Interviewer: A lone tyrosine stands out on a helix at this site on the UPF0145 protein SAMN04489866_10353 from Peptococcus. The target, possibly one domain of that protein, reads: MLILTTPLPNGLDSDVAEVLGPVIGEAVVGMHLGKDITAGLRDIFGGRSASYEQELNAAYQDVIQEVEQRAEAMGADAVIGLDFSLTTMGTGSMLAVGACGTAVTLRKKEG

The starting 70-residue minibinder reads: RITKEKAEEIFDKVLEFVKEKGIDYSEEPNPSEKPKLDIFLRPGGIVILFYNLTEEDEDRVLDIIKEILN

Folding the sequences together gives this model.
């Protein structure tokens, strides 16, 4: 699966055979922090910014995996224009990572 | 559906381009407000995340992808 965050790319617009529709993925960060939010935040902000980035990385990977699975089920070759969103929930105690993109098929010369 | 071979080819060629152009990059999701590209392989293919690149640089990356998928 080819996954891009750009909108319809100029270099790939002629290779799109069919637009299959939107794909959406979501993951929530902070459910792990909700019970120990002070301790978890202290580790993240206490000079361990790499630790916060790792939590966000894991959330992005979960969202991407969900997008991959949904696009694959639709018969897609690629997801284009994938746009990530970060939304606070529960008055700032949770962070939701969302993504929406367009599942497409590509013109290929397959044997 | 993109093969592992093509995904690896895209990975190598795009990395070569960003290194030659001096574009900041990482091989994991690592968002940035500065011009940067994240690129990494997955079992099902390849992910390329663009952060604040110029249209020129984005188009060059997309051209590389197109050449390999063609």
């Amino acid at each position: 699966m080819l996954i891009l965050t750009t909108p319809l790319p100029n270099g790939l617009d002629s290779d799109v055979a069919e637009v299959l529709g939107p794909v959406i993925g979501e993951a929530v960060v902070g459910m792990h922090l909700g019970k120990d939010i002070t301790a978890g935040l202290r580790d993240i902000f206490g000079g361990r910014s790499a630790s916060y980035e790792q939590e966000l990385n894991a959330a992005y990977q979960d969202v991407i995996q969900e997008v991959e699975q949904r696009a694959e089920a639709m018969g897609a070759d690629a997801v284009i224009g994938l746009d990530f969103s970060l939304t606070t929930m529960g008055t700032g105690s949770m962070l939701a990572v969302g993504a929406c993109g367009t599942a497409v098929t590509l013109r290929k010369k397959e044997g | 559906r993109i093969t592992k071979e093509k995904a690896e080819e895209i990975f190598d060629k795009v990395l070569e381009f960003v290194k030659e152009k001096g574009i900041d990059y990482s091989e994991e999701p690592n968002p940035s407000e500065k011009p940067k590209l994240d690129i990494f392989l997955r079992p099902g293919g390849i992910v390329i995340l663009f952060y604040n690149l110029t249209e020129e640089d984005e188009d060059r990356v997309l051209d590389i992808i197109k050449e390999i998928l063609n």

What surrounds that tyrosine?

Designer: Target Y60 shares its helix with N57, Q61, I64 and E68. The site also includes an N-terminal strand, the loop after it, and F84 on another strand. All structures and binding effects here are model predictions, not laboratory measurements. Mutations are always in the binder, and the residues they touch are the target's. Each mutant is compared with the template, the best design so far.

Interviewer: The start has no reliable pose, so no contacts are defined. How would L49→T/L62→N, in strand 3 and helix 2, change engagement?

Designer: It weakens predicted engagement, and a pose is still lacking. Both leucines become polar, perhaps costing hydrophobic surface.

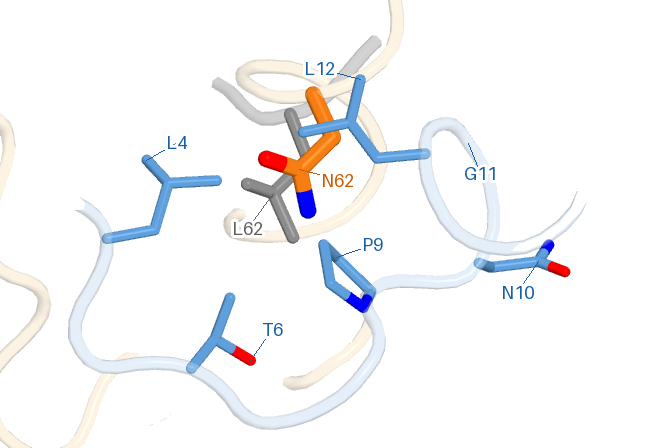
L62→N near target L4, T6 and P9, with the old side chain gray, the new one orange and target residues blue. Each close-up shows one of several predicted models, with close polar atoms joined by dashes; the description keeps to bonds found in a majority of the models.

Interviewer: R1→S/N30→I/K34→E/F50→M alters two loops and strands 1 and 3, again without known contacts. True or false: it makes a weaker binder.

Designer: False, it is predicted to be stronger and becomes the template. A pose emerges, with backbone hydrogen bonds from S1 to target D77 and M50 to T5. M50 also rests on T6, and I30 on E53 and N57, while E34 has no steady partner. The new packing may help, but no single mutation can take the credit.

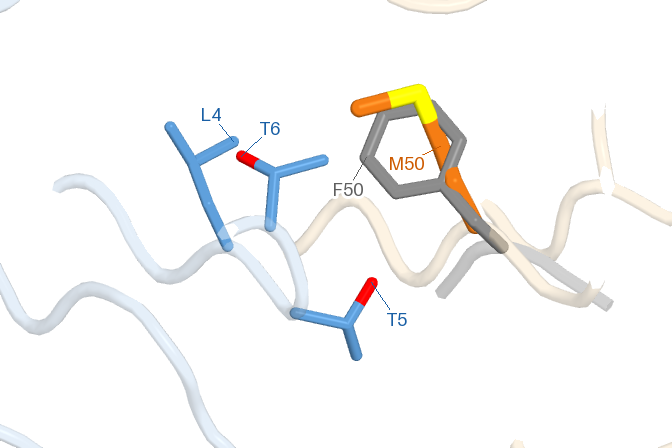
F50→M beside target L4, T5 and T6.

Interviewer: In E33→P/D63→S/K66→A, only K66, on helix 2, has steady contacts: hydrogen bonds to target S14 and the G11 backbone, and packing against D15. What is expected?

Designer: Likely improved binding, so this is the new template. A66 lies against target L12, while P33 and S63 stay out of steady contact. A small nonpolar group may suit that loop better than lysine, though the other mutations could act through the fold.

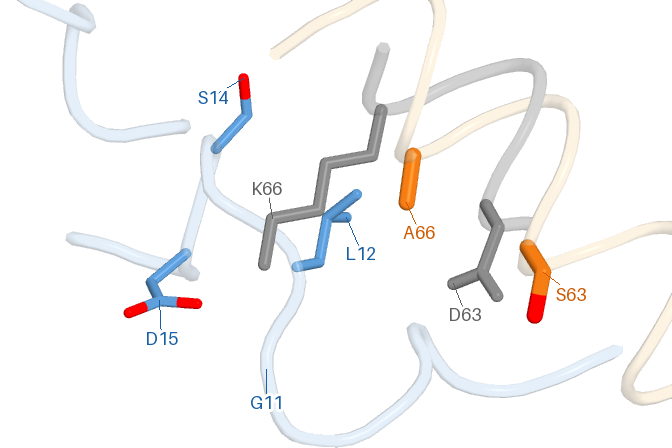
K66→A and D63→S with target G11, L12, S14 and D15.

Interviewer: Loop residues I2 and P31 lean on target M1 and Y60, respectively. How would you describe the impact of I2→V/P31→Q?

Designer: Negative, the prediction suggests. V2 only grazes M1, L2 and D77, while Q31 keeps Y60. Binder F40 and R42 pick up I64 and Q65, but P29 loses I64. A shorter side chain and a looser loop may outweigh those gains.

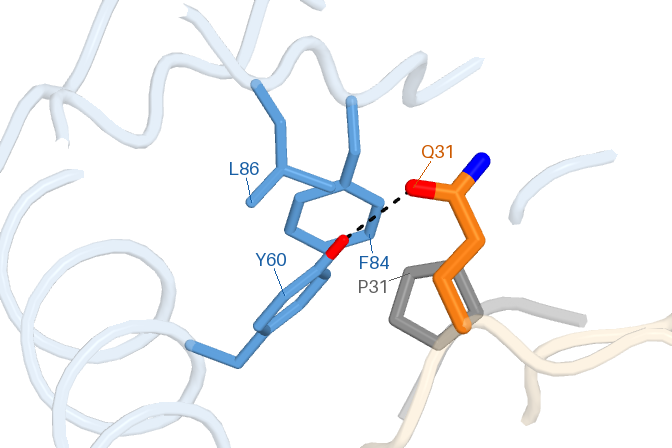
P31→Q near target Y60, F84 and L86.

Interviewer: The backbone of S1 bonds to target D77, and K6, in helix 1, has no steady contact. After S1→A/K6→F, is binding more or less avid?

Designer: Far less avid in the model, with no dependable pose. Alanine could make the same backbone bond, so the contacts don't explain it.

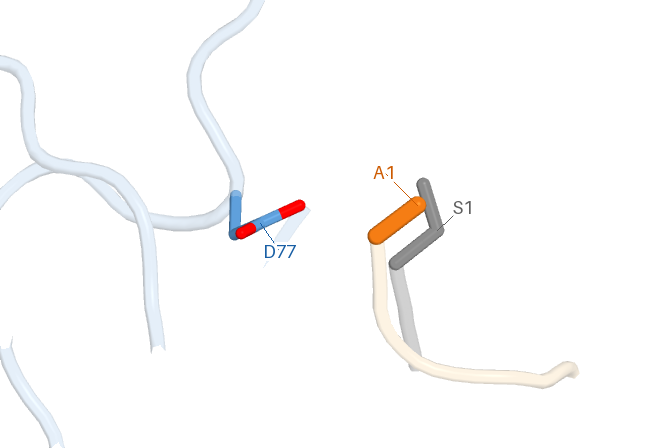
S1→A beside target D77.

Interviewer: E28, in strand 1, hydrogen-bonds to target N57, V47 in strand 3 touches I3, and L62 rests on T6 and P9. What does E28→M/V47→Y/L62→F do to engagement?

Designer: It sharply weakens predicted engagement, leaving no clear pose. Two aromatic rings may crowd places fitted to aliphatic side chains, and methionine cannot replace the glutamate's hydrogen bond.

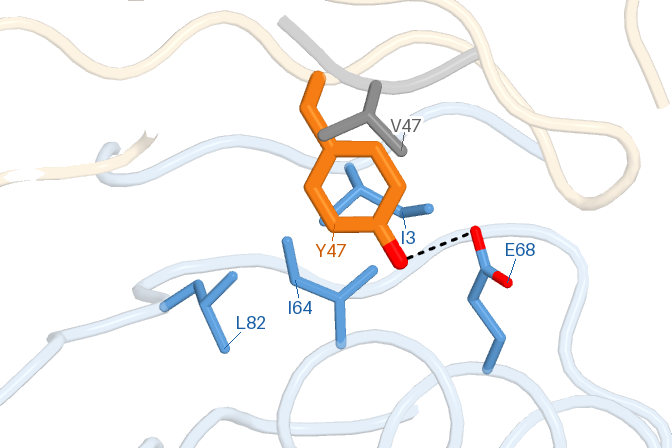
V47→Y among target I3, I64, E68 and L82.

Interviewer: L49 sits against target T5 and F84, L62 against T6 and P9, and A66 against L12. True or false: L49→V/L62→E/A66→L weakens binding.

Designer: True, it is predicted to be much weaker, and the pose dissolves. Valine may fall short of F84, glutamate puts charge against a proline ring, and leucine may overfill position 66.

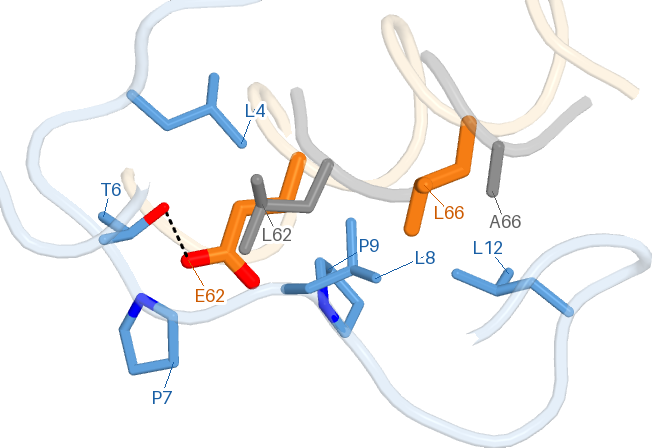
L62→E and A66→L along target T6, P9 and L12.

Interviewer: P29, in strand 1, meets target Y60, Q61 and I64. I48 pairs its backbone with I3 and touches L4. What is the forecast for P29→M/I48→F?

Designer: Likely severely impaired binding, without a settled pose. Both replacements are larger and might push the binder off the target's helix or strand.

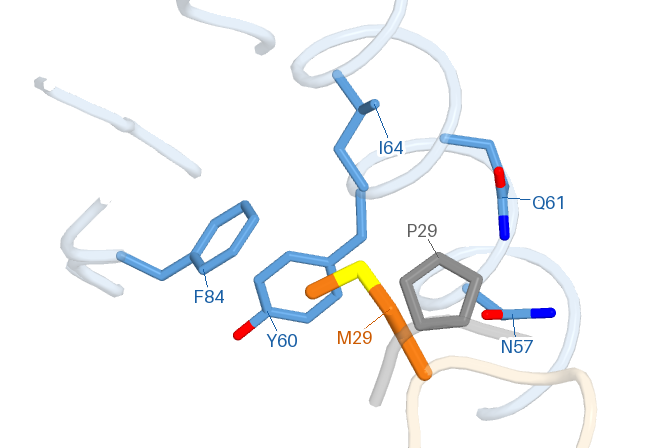
P29→M facing target Y60, Q61 and I64.

Interviewer: P29→A/V47→T/L49→P/D59→E changes the residues on target Y60, Q61 and I64, on I3, and on T5 and F84, plus a helix 2 aspartate with no steady partner. Its impact?

Designer: Strongly negative, by prediction, and no pose holds. Proline lacks a backbone NH and fits strands poorly, so P49 is a suspect, as is polar threonine against I3. The four effects can't be separated.

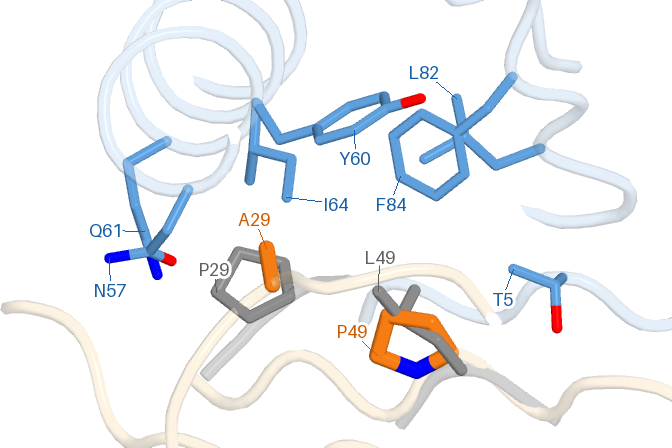
P29→A and L49→P with target T5, Y60, I64 and F84.

Interviewer: R42, in strand 2, forms a salt bridge with target E68, while L69, in helix 2, brushes L2 and K109. More or less avid after R42→Y/L69→I?

Designer: Much less, the model suggests, with placement uncertain. Tyrosine gives up the charge pairing, and beta-branched isoleucine may suit the helix less well.

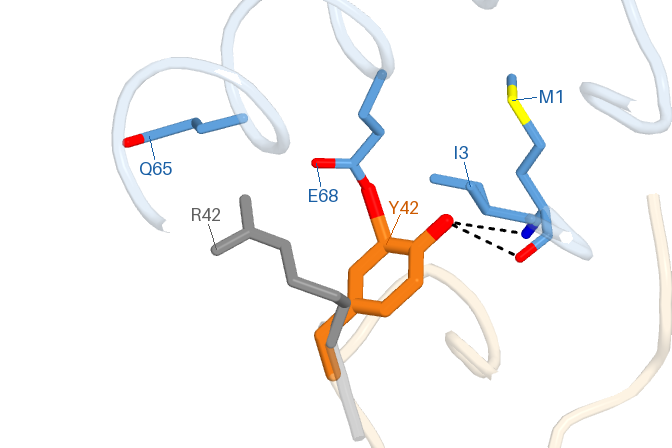
R42→Y near target Q65 and E68.

Interviewer: How would L49→P/L69→N/N70→E change engagement? L49 touches target T5 and F84, L69 skims L2 and K109, and the terminal N70 leans on K109.

Designer: Computed engagement drops steeply, and there is no trustworthy pose. Proline may again distort strand 3, although losing the hydrophobic L69 could matter too.

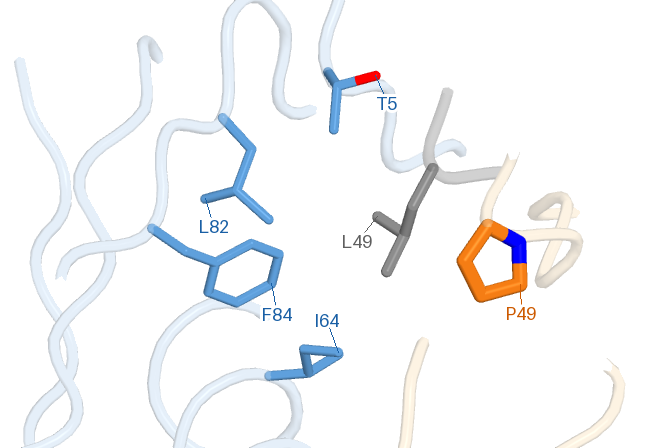
L49→P, overlaid on the template's pose, with target T5, L82 and F84.

Interviewer: I46 pairs its backbone with target M1 and I3. M50 bonds to T5 and, like E58, touches T6, while A66 meets L12. True or false: I46→M/M50→F/E58→K/A66→L makes a weaker binder.

Designer: True, far weaker as modelled, with no firm pose. Methionine favors strands less than isoleucine does, which might loosen the pairing. F50 and L66 have each appeared in designs lacking a pose, but never as the only change.

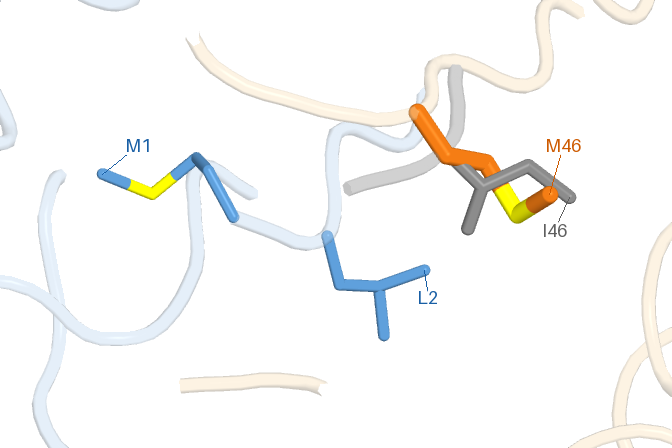
I46→M, overlaid on the template's pose, beside target M1 and L2.

Interviewer: S63, on helix 2, has no steady partner, and N70 touches target K109. What do you expect from S63→E/N70→A?

Designer: Likely impaired binding, though the pose survives. A70 shifts to target D13, binder R42 adds Q65, and E63 makes no lasting contact. Perhaps added negative charge is unwelcome near the acidic D13 and D15, or the asparagine's polar group is missed.

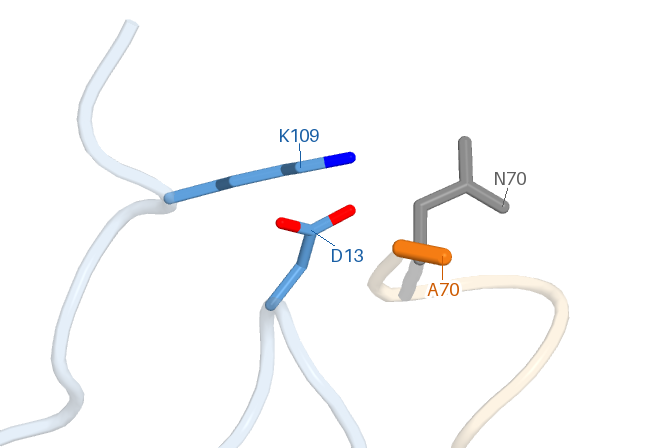
N70→A with target D13 and K109.

Interviewer: G44, in the loop before strand 3, has a backbone hydrogen bond with target M1, and L49 covers T5 and F84. What is the impact of G44→M/L49→R?

Designer: Very negative, the model indicates, with no defined pose. The turn may need glycine's flexibility, and arginine brings charge to a largely hydrophobic patch.

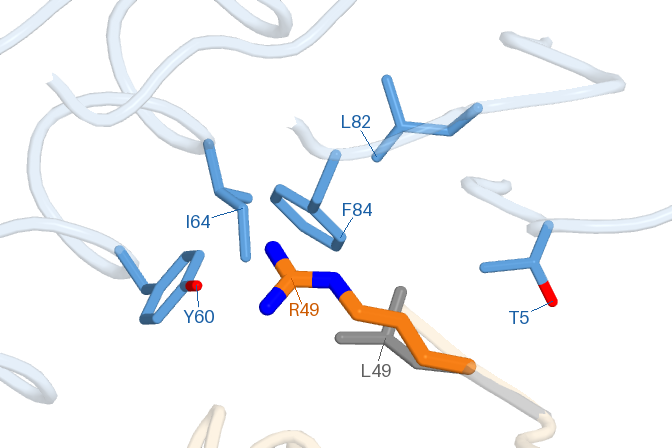
L49→R, overlaid on the template's pose, among target T5, I64, L82 and F84.

Interviewer: E28 bonds to target N57, F40 in strand 2 grazes Q61 and I64, R42 pairs with E68, and A66 touches L12. Is E28→K/F40→Y/R42→Q/A66→G more or less avid?

Designer: Less avid, by prediction, but still docked. K28 merely rests on N57, Y40 stays marginal, Q42 hydrogen-bonds to E68 without a salt bridge, and G66 only brushes P9 and N10. Several weakened contacts probably add up.

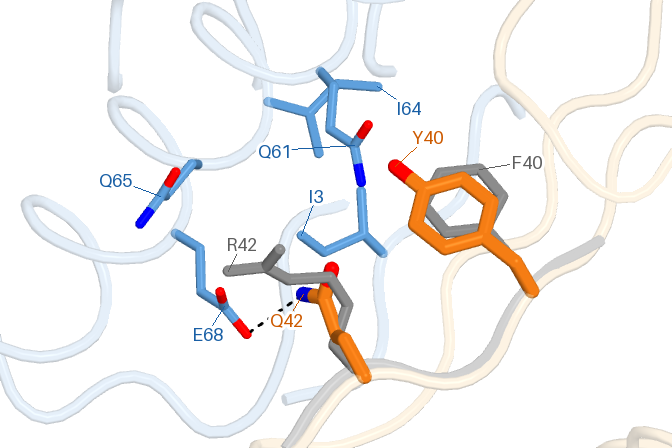
R42→Q and F40→Y facing target Q61, I64 and E68.

Interviewer: E28→I/P29→V/F40→Y/V47→I alters the bond to target N57, the packing on Y60, Q61 and I64, a light touch on those last two, and the contact with I3. How does engagement change?

Designer: It is predicted to weaken greatly, and the pose is lost. Y40 was compatible with docking before, so the two beta-branched residues in strand 1 or the extra bulk at 47 seem likelier causes.

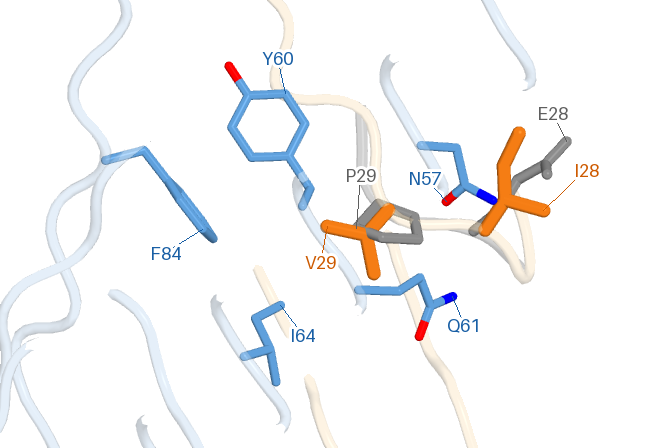
P29→V and E28→I along target N57, Y60, Q61 and I64.

Interviewer: E58 and L62 both touch target T6 from helix 2, and L62 also reaches P9. True or false: E58→W/L62→V weakens binding.

Designer: True, markedly so in the prediction, with no convincing pose. Tryptophan may crowd T6, while valine has less reach and is a poorer helix former.

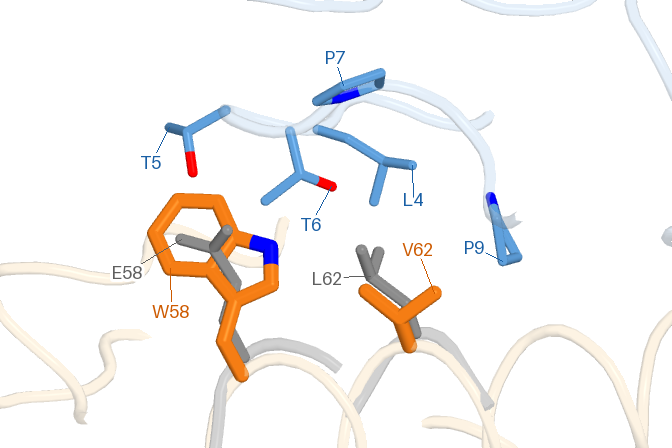
L62→V and E58→W beside target T6, P7 and P9.

Interviewer: P29 lies on target Y60, Q61 and I64, and G45, in strand 3, scarcely reaches M1. What is the expected outcome of P29→A/G45→V?

Designer: Likely much improved binding, making this the template. V45 nestles against target M1, I3 and E68, plausibly filling space that glycine leaves empty and steadying the strand. A29 keeps I64 and gains a backbone hydrogen bond to Q61, perhaps through the NH that proline lacks. Binder I2, F40 and R42 gain L2, I64 and Q65, while I48 and M50 lose their packing on L4 and T6. A29 also appeared in a mutant that lost its pose, so its benefit alone is unknown.

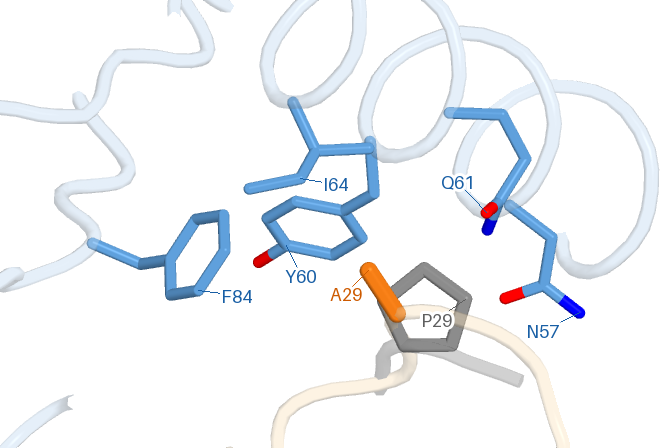
P29→A facing target Y60, Q61 and I64.

Interviewer: Which design is best overall?

Designer: That one, with a confident interface and predicted binding far better than the start. It carries R1→S/P29→A/N30→I/E33→P/K34→E/G45→V/F50→M/D63→S/K66→A and reads: SITKEKAEEIFDKVLEFVKEKGIDYSEEAIPSPEPKLDIFLRPGVIVILMYNLTEEDEDRVLSIIAEILN

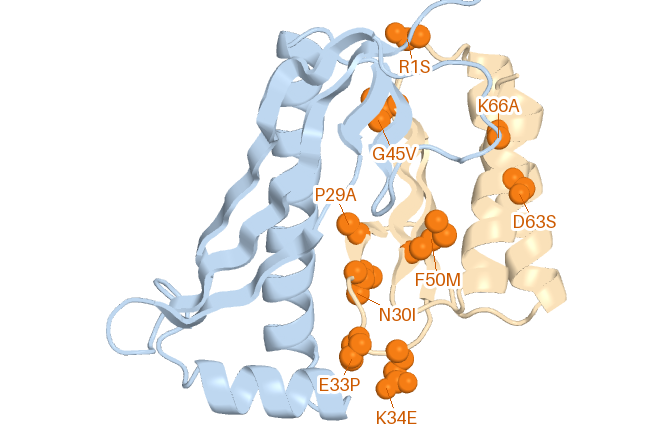
The final complex, with the target pale blue, the binder pale orange and side chains that differ from the start as orange spheres.

Interviewer: So what does this target want from a binder?

Designer: The predictions favor pairing with its N-terminal strand, through backbone bonds from binder G44, I46, I48 and M50 to target M1, I3 and T5. Aliphatic side chains flank that pairing: V45 on M1 and I3, V47 on I3 and I64, and L49 on T5 and F84.

Along the target's helix, they favor a small residue at binder position 29, I30 on N57, P31 on Y60, F40 on I64, and a positive R42 opposite E68. The target's loop suits L62 on T6 and P9, I65 on P9, a compact A66 and hydrophobic L69 on L12, and a polar N70 bonding to the backbone of G11 and D13.

They disfavor proline or charge in strand 3, replacing L49 or L62, extra bulk at 29, 47 or 66, and giving up the salt bridge. Every mutant combines several mutations, so each of these preferences is an inference.